The target was a bacterial IclR-ED domain-containing protein, with the sequence: MKNIETLIDEGGDISIGPVAGLTCVAAATDGYNCLAMRVRRDGEKLNVLMKRLDKAIGLAWSDDVFTDEVNGPA

The starting antibody Fv, numbered sequentially along each chain, was: VH: QVQLQQSGAELMKPGASVKISCKSTGYTITDAYTEWIKQRPGHGLEWIGEIYPANGFTNYNEKFKGKATFTADTSSNTAYMQLSSLTFEDSAVYYCARGPTEFPRGPLDYWGQGTSVTVSS VL: DIVMTQSPSSLSASLGGRVTITCKASQDVFKFVGWYQHRPGKGPRLLIHYASNLEPGIPSRFSGGGSGRDYSFNISNLEPEDIATYYCLQYLVGGTFGGGTKLEIK

A model of the two together, with the target as the first chain:
């Protein structure tokens, strides 16, 4: 959860909730750009979703790989 | 400086097809989404969809699937939208805009001047 | 589809005055809301992104806020160049514009 902690400390946001018929979506922003958007899988515990989000934030920062599971690949 | 320049006005008949161009300067279209927007006379703005020319990814508003088709020519730095099977309801001003440069979600920061399409018999 | 319900559809205000425009989303849009100014004969101009972030070069008399489903946009100290139609946009899922607000200055 290191990347989420850094994001929040630097003024970013985490949003979680239903989106467009999906029961649980987690999104990370740096207050300006969407870094990652992930969909909770069937039976997935919330802490596992948050770990997957944390990894996606890291990839956005280190490799310019941006995950959007809601709108499709970038 | 970023600029999007659209092709000129079109007068079309029902059933025809039209292709609108959007030539970008000040950035490379493979670095950003190109967004397409419709505005009918007396109506507001309506999002048609987007293309990411670097990999050809497209995302269409469901209402416009089968109506609009996006392409891009990276060598000329130009994006295109084709409208097929034109009807009177397709009469509108169409805009292109630059979407996010690296991110899948973001605002539309630079817009073209608009292209008027008039469909009349 | 996410619906953006924008209010009011038109308004009239005095120079130097203040106006408020609202957009209500049909679901939480995670603050992925932009505000646009559209003057006749020109392409739209982005004023605000991510609900409250003022774009570079936009005067501070423009402001925005909100979260969840409820978003607002304000212009203070109205000037003649503010005569335009204003739109919200949600960009969490595809894109959806509000119906627009035509601003007139009396």
């Amino acid at each position: 959860m290191k990347n989420i902690e850094t994001l929040i400390d630097e003024g970013g946001d985490i949003s979680i909730g239903p989106v467009a018929g999906l029961t649980c979506v987690a999104a990370a922003t740096d207050g300006y750009n969407c870094l990652a958007m992930r969909v909770r899988r069937d039976g997935e515990k919330l802490n596992v979703l948050m770990k997957r989000l944390d990894k996606a934030i890291g990839l956005a920062w280190s490799d310019d790989v941006f995950t959007d599971e809601v709108n499709g690949p970038a | 400086q970023v600029q999007l320049q659209q092709s000129g006005a079109e007068l079309m008949k029902p059933g025809a097809s039209v292709k609108i161009s959007c030539k970008s300067t000040g950035y490379t279209i493979t670095d950003a989404y190109t967004e397409w927007i419709k505005q009918r006379p007396g109506h507001g703005l309506e999002w048609i969809g987007e293309i990411y020319p670097a990999n050809g990814f497209t995302n269409y508003n469901e209402k416009f699937k089968g109506k609009a088709t996006f392409t891009a020519d990276t060598s000329s730095n130009t994006a295109y939208m084709q409208l097929s099977s034109l009807t009177f309801e397709d009469s509108a001003v169409y805009y292109c805009a630059r979407g996010p440069t690296e991110f899948p979600r973001g605002p539309l920061d630079y817009w073209g001047q608009g292209t008027s399409v008039t469909v009349s018999s | 589809d996410i619906v953006m319900t924008q209010s009011p559809s038109s308004l009239s205000a005095s120079l130097g005055g203040r106006v408020t425009i609202t957009c209500k989303a049909s679901q939480d849009v995670f603050k992925f809301v932009g505000w646009y100014q559209h003057r006749p004969g020109k392409g739209p101009r982005l004023l605000i992104h991510y609900a409250s972030n003022l774009e570079p070069g936009i005067p501070s008399r423009f402001s925005g806020g909100g979260s969840g489903r409820d978003y607002s946009f304000n212009i203070s100290n109205l000037e003649p160049e503010d005569i335009a139609t204003y739109y919200c946009l949600q960009y969490l899922v595809g894109g959806t514009f509000g119906g627009g607000t035509k601003l007139e200055i009396k």

All structures and binding effects described here came from computation rather than measurement.

Given light-chain Y50R, predicted binding dropped sharply. Tyr50, in CDR-L2, had hydrogen-bonded to target Asp13 and lain against that residue, Thr29 and Gly31. Arginine could in principle pair with the aspartate, but no reliable pose emerged for the mutant. The site probably depended on a flat ring as well as a hydrogen-bond donor, and the starting design was kept.

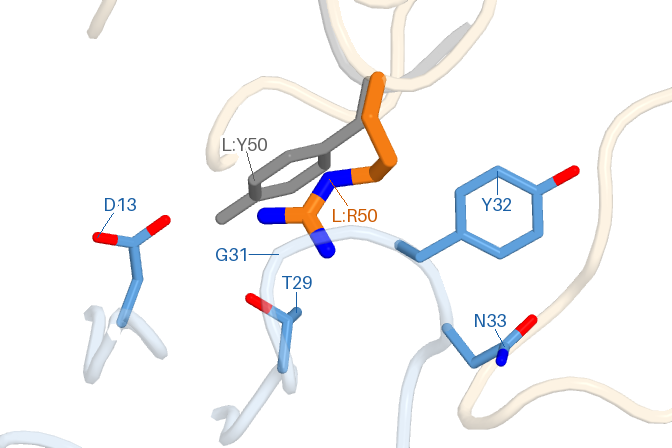
Light-chain Y50R overlaid on the earlier pose near target Asp13, Thr29 and Gly31, with the old side chain gray, the new one orange and target residues blue. Only one of the repeated predictions is pictured each time, with dashes for its possible hydrogen bonds; only those that persist from model to model count as bonds in the text.

With light-chain L92T, the binder was expected to bind far less tightly. Leu92, in CDR-L3, had rested on target Val19 and Met37 while its backbone hydrogen-bonded to Asn71. Threonine preserved the backbone bond but lost both side-chain contacts, suggesting that it was too small and polar for this hydrophobic patch.

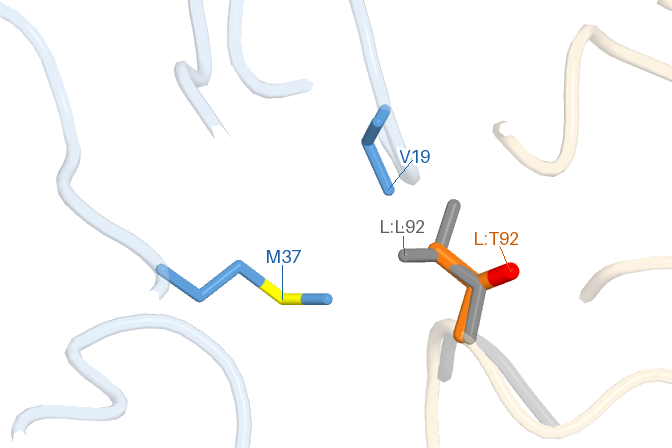
Light-chain L92T with target Val19 and Met37.

Modelled affinity after light-chain E55L stood level with that of the best design so far. Glu55, in CDR-L2, had only grazed target Tyr32, and leucine found no lasting contact. A few neighbouring contacts shifted, but the position appeared to contribute little in this design, and the mutation was not retained.

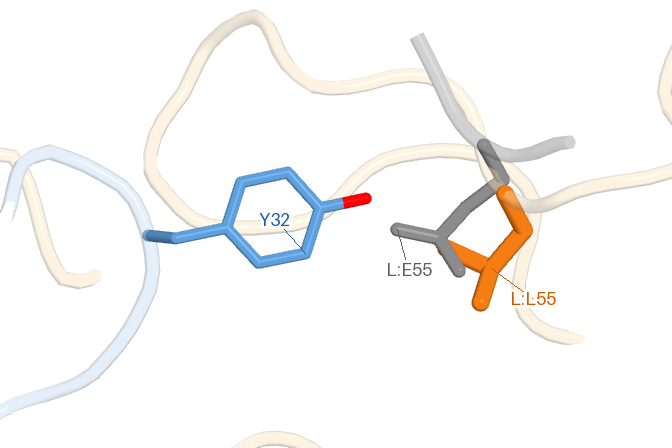
Light-chain E55L with target Tyr32.

Computed binding fell steeply on introducing light-chain F32D. The CDR-L1 phenylalanine had covered target Thr29 and Cys34, whereas the mutant could not be placed with confidence. Aspartate removed the ring and added a charge that is costly to bury, and either could have accounted for the loss.

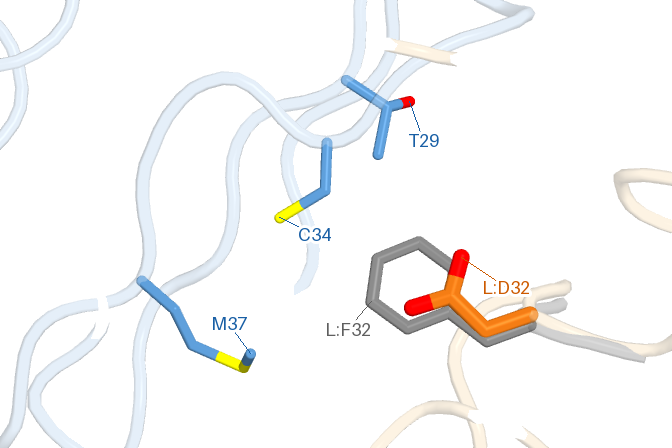
Light-chain F32D overlaid on the earlier pose near target Thr29, Cys34 and Met37.

With light-chain V93S, the binder was predicted to bind about as tightly as before. Val93, in CDR-L3, had leaned on target Ala20, while serine only brushed Val19, Ala20 and Asn71. Light-chain Gln27 gained a hydrogen bond to the backbone of target Pro18, perhaps offsetting a small loss. Valine was kept.

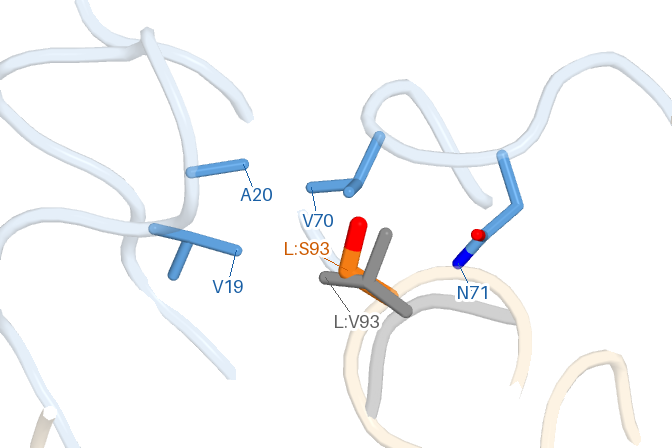
Light-chain V93S with target Val19, Ala20, Val70 and Asn71.

Predicted affinity after heavy-chain Y33F and light-chain N53R together stood above that of the best design so far. In CDR-H1, Tyr33 had made no stable contact, but the more hydrophobic phenylalanine met target Phe66, from which heavy-chain Glu102 and Phe103 withdrew. In CDR-L2, Asn53 had hydrogen-bonded to the backbone of target Gly31, and arginine lay against that residue instead. Light-chain Glu55 also gained a hydrogen bond to target Tyr32. Neither mutation was tested alone, so the credit could not be divided, and both were carried forward.

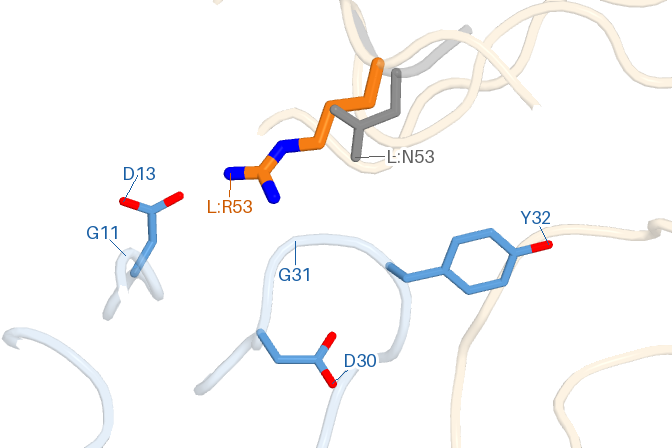
Light-chain N53R with target Gly11, Asp13, Gly31 and Tyr32.

Given light-chain F30M, modelled binding dropped markedly. Phe30, in CDR-L1, had spanned target Ser15, Ile16, Gly17, Val19 and Ala27. Methionine maintained all but the contact with Ala27, so hydrophobicity alone seemed insufficient. A glycine leaves its strand's backbone exposed, and a rigid, flat ring probably covered that surface better than a flexible chain.

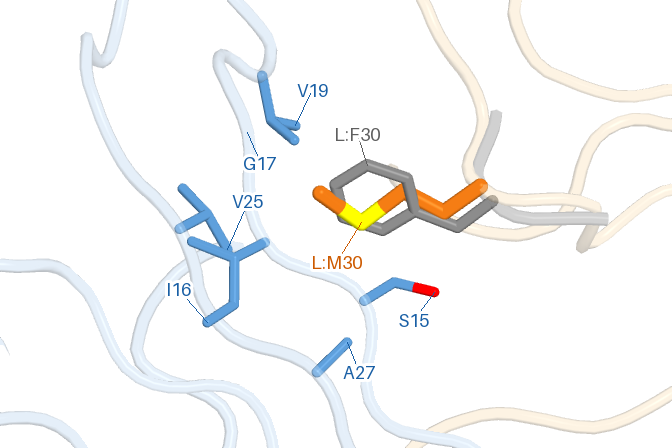
Light-chain F30M with target Ser15, Ile16, Gly17, Val19 and Ala27.

With light-chain F30N and L92I combined, the binder was expected to bind much less tightly. No dependable pose was obtained to compare with the earlier contacts of Phe30 along the target strand or of Leu92 with target Val19 and Met37. Replacing a ring with a small polar amide was the more drastic change, although this mutant alone could not separate the two effects.

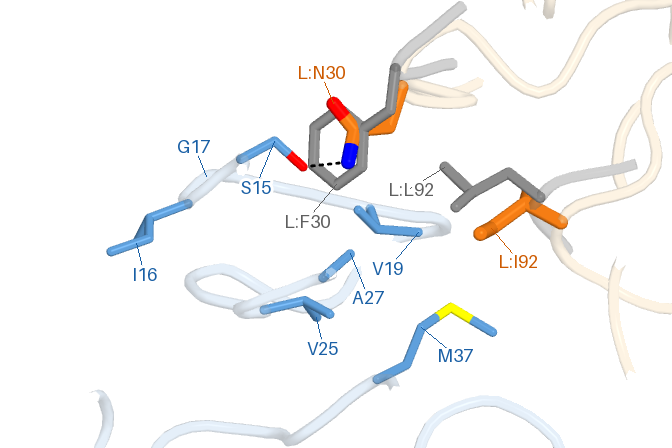
Light-chain F30N and L92I with target Ser15, Gly17, Val19, Ala27 and Met37.

Computed affinity after heavy-chain N59G lay below that of the best design so far. Asn59, in CDR-H2, had made only glancing contact with target Asn71, and glycine made none that persisted. Heavy-chain Phe33 and Tyr52 both lost target Phe66, although heavy-chain Phe103 regained it. The cost may therefore have been indirect, with glycine loosening the support for nearby aromatic residues.

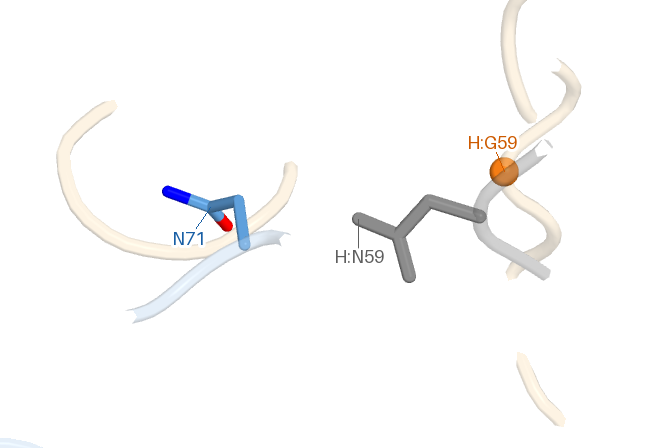
Heavy-chain N59G with target Asn71.

Predicted binding rose with heavy-chain A54K. Neither alanine nor lysine at this CDR-H2 position held a steady contact with the target, so the contacts did not explain the gain. Longer-range attraction to the target's acidic residues was one possibility. The lysine was carried forward.

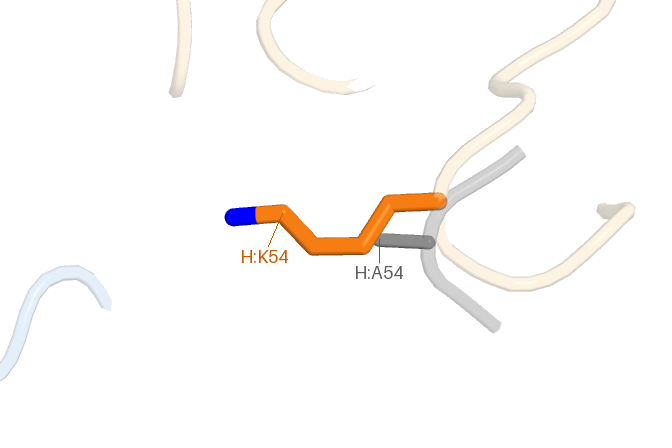
Heavy-chain A54K, with no target residue close enough to be drawn.

With heavy-chain G106D, the binder was modelled to bind far more weakly. Gly106, in CDR-H3, had skirted target Tyr32 and Asn33, and aspartate only skimmed Asn33. Contacts were rearranged elsewhere, with heavy-chain Phe33 and Tyr52 again losing target Phe66. The loop may have needed glycine's conformational freedom, or the added negative charge may have been unfavourable.

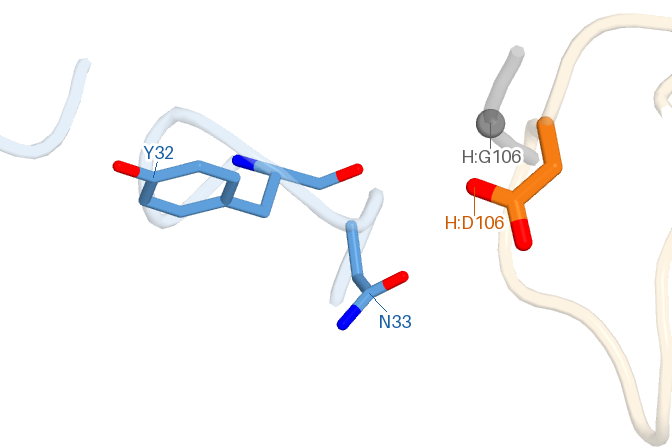
Heavy-chain G106D with target Tyr32 and Asn33.

Predicted affinity after light-chain F32L stood well below that of the best design so far. In that design Phe32 reached target Ala27, Thr29 and Cys34, of which leucine retained only Cys34. The adjacent salt bridge between light-chain Lys31 and target Asp13 also disappeared. Even an uncharged, hydrophobic replacement thus seemed unable to fill the space left by the ring.

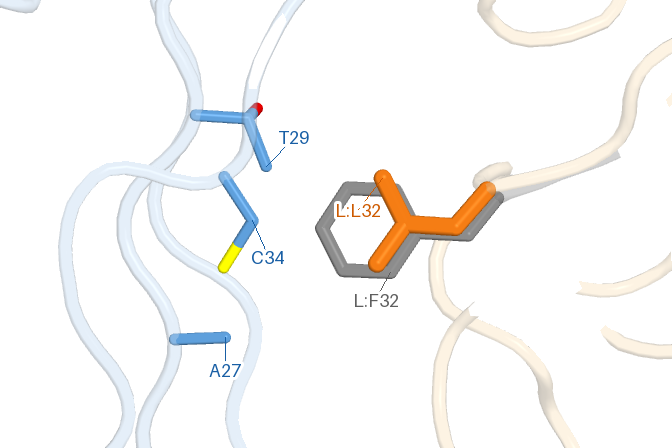
Light-chain F32L with target Ala27, Thr29 and Cys34.

Given light-chain H49D, computed binding declined sharply. Although a framework residue, His49 had hydrogen-bonded to the backbone of target Gly31 and rested against Tyr32. Aspartate did neither. Light-chain Lys31 also lost its salt bridge to target Asp13, and light-chain Arg53 its hydrogen bond to the Gly11 backbone. A short carboxylate probably suited this acidic region poorly and unsettled the surrounding polar network.

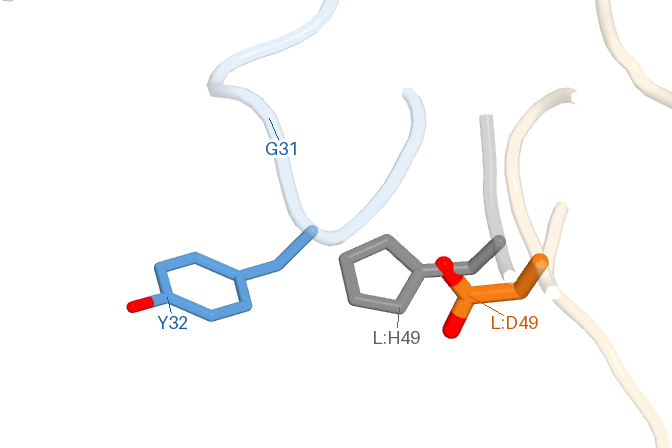
Light-chain H49D with target Gly31 and Tyr32.

With light-chain F30V, the binder was expected to bind far less tightly. The broad contact of Phe30 with target Ser15 through Gly17, Val19 and Ala27 gave way to an uncertain pose. Valine presumably lacked the reach and flat face to cover this surface, in keeping with the methionine result.

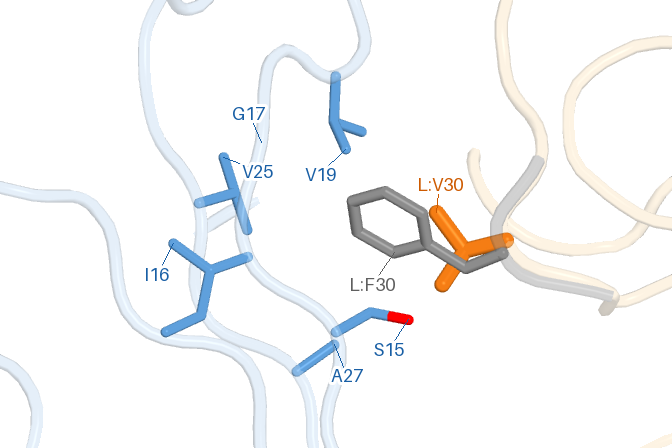
Light-chain F30V with target Ser15, Ile16, Gly17, Val19 and Ala27.

Modelled affinity after light-chain F32W was far below that of the best design so far. Tryptophan kept the contacts with target Ala27, Thr29 and Cys34 and added Met37, so lost contacts did not explain the result. The larger ring may have crowded the site. Taken with the aspartate and leucine mutants, this pointed to a space closely matched to phenylalanine.

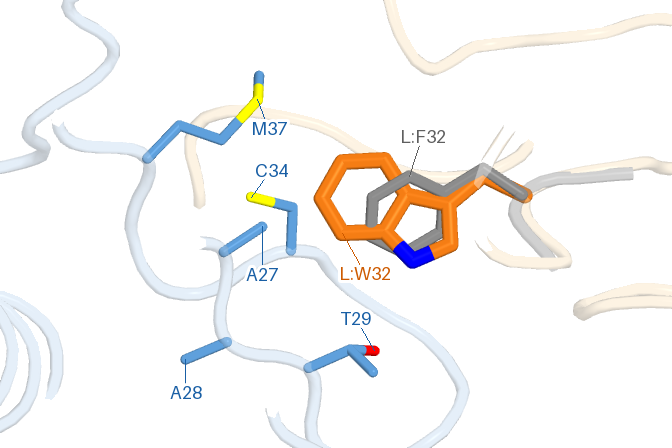
Light-chain F32W with target Ala27, Thr29, Cys34 and Met37.

Given heavy-chain E102K, predicted binding rose. Glu102, in CDR-H3, had held its negative charge close to target Asp64, and lysine formed a salt bridge with that same residue. Exchanging repulsion for attraction was the likely source of the gain, and the mutation was carried forward.

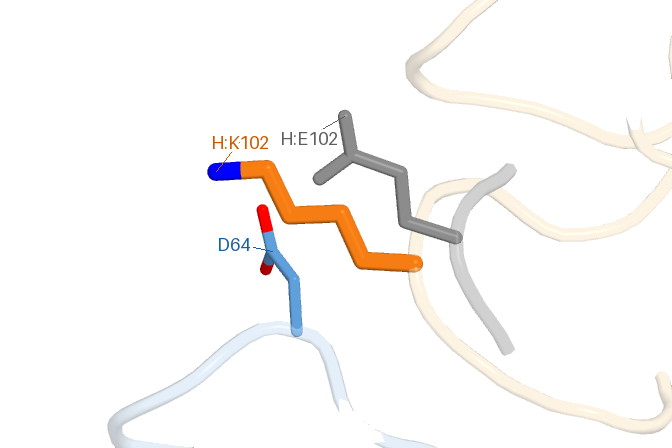
Heavy-chain E102K with target Asp64.

With heavy-chain F57T and P107W together, the binder was predicted to bind much less tightly. Phe57, in CDR-H2, had lain over target Gly72 and Pro73, a contact that threonine did not sustain. Pro107, in CDR-H3, had sat against target Tyr32, which tryptophan scarcely touched despite its size. Heavy-chain Tyr52 also lost target Phe66, and heavy-chain Phe103 lost Asn33 and Ala60. Removal of the phenyl ring, reshaping of CDR-H3 or both could have been responsible.

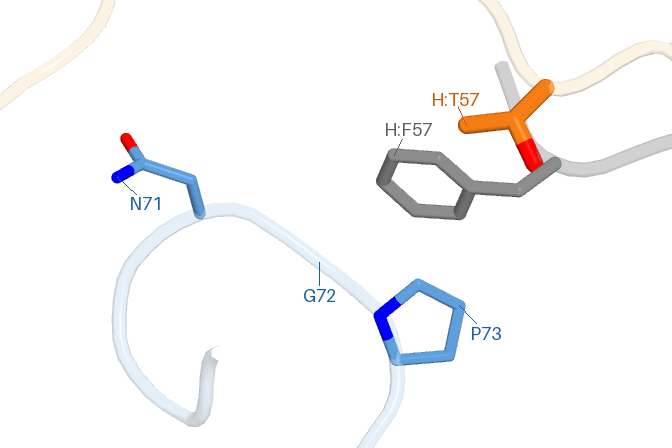
Heavy-chain F57T with target Asn71, Gly72 and Pro73.

Computed affinity after light-chain L92I alone stood level with that of the best design so far. Isoleucine reproduced the contacts of leucine with target Val19 and Met37 and the backbone hydrogen bond to Asn71. Since isoleucine is β-branched like threonine, the earlier loss with L92T probably reflected size and polarity rather than branching. The result also implicated F30N in the earlier double mutant, although the background had since changed. Leucine was kept.

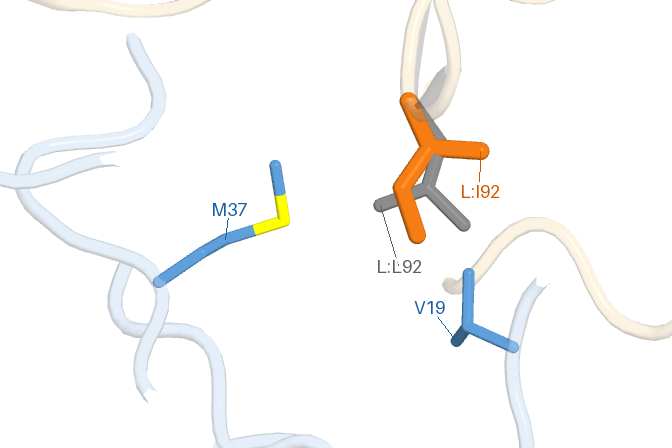
Light-chain L92I with target Val19 and Met37.

The best design overall carried heavy-chain Y33F, A54K and E102K with light-chain N53R, and was predicted to bind far more tightly than the starting design. Its sequence was: VH: QVQLQQSGAELMKPGASVKISCKSTGYTITDAFTEWIKQRPGHGLEWIGEIYPKNGFTNYNEKFKGKATFTADTSSNTAYMQLSSLTFEDSAVYYCARGPTKFPRGPLDYWGQGTSVTVSS VL: DIVMTQSPSSLSASLGGRVTITCKASQDVFKFVGWYQHRPGKGPRLLIHYASRLEPGIPSRFSGGGSGRDYSFNISNLEPEDIATYYCLQYLVGGTFGGGTKLEIK

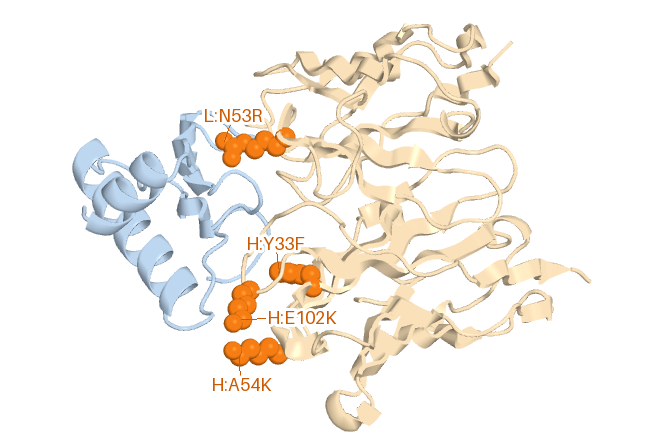
The final complex, with the target pale blue, the binder pale orange and side chains differing from the start shown as orange spheres.

In this confidently modelled complex, the light chain supplied a closely fitted surface. The predictions favoured phenylalanine at light-chain position 30, over the target strand around Gly17, and at position 32, against target Ala27, Thr29 and Cys34. They also favoured light-chain His49 and Tyr50, which combined rings with hydrogen bonds around target Asp13, Gly31 and Tyr32, and leucine or isoleucine at light-chain position 92, against target Val19 and Met37. Light-chain positions 55 and 93 tolerated the substitutions tried early on.

On the heavy chain, the predictions favoured positive charge near target Asp64, which formed salt bridges with both Lys102 and, in the final model, Lys54. Heavy-chain Phe33 and Tyr52 met target Phe66, heavy-chain Phe57 covered Gly72 and Pro73, and CDR-H3 residues 103 to 105 lay along target Asn33 to Met37, although these contacts were not tested individually. The predictions weighed against resizing or replacing the light-chain rings, placing a small polar residue at light-chain position 92, removing the side chain of heavy-chain Asn59, and introducing aspartate at light-chain positions 32 and 49 or in place of heavy-chain Gly106.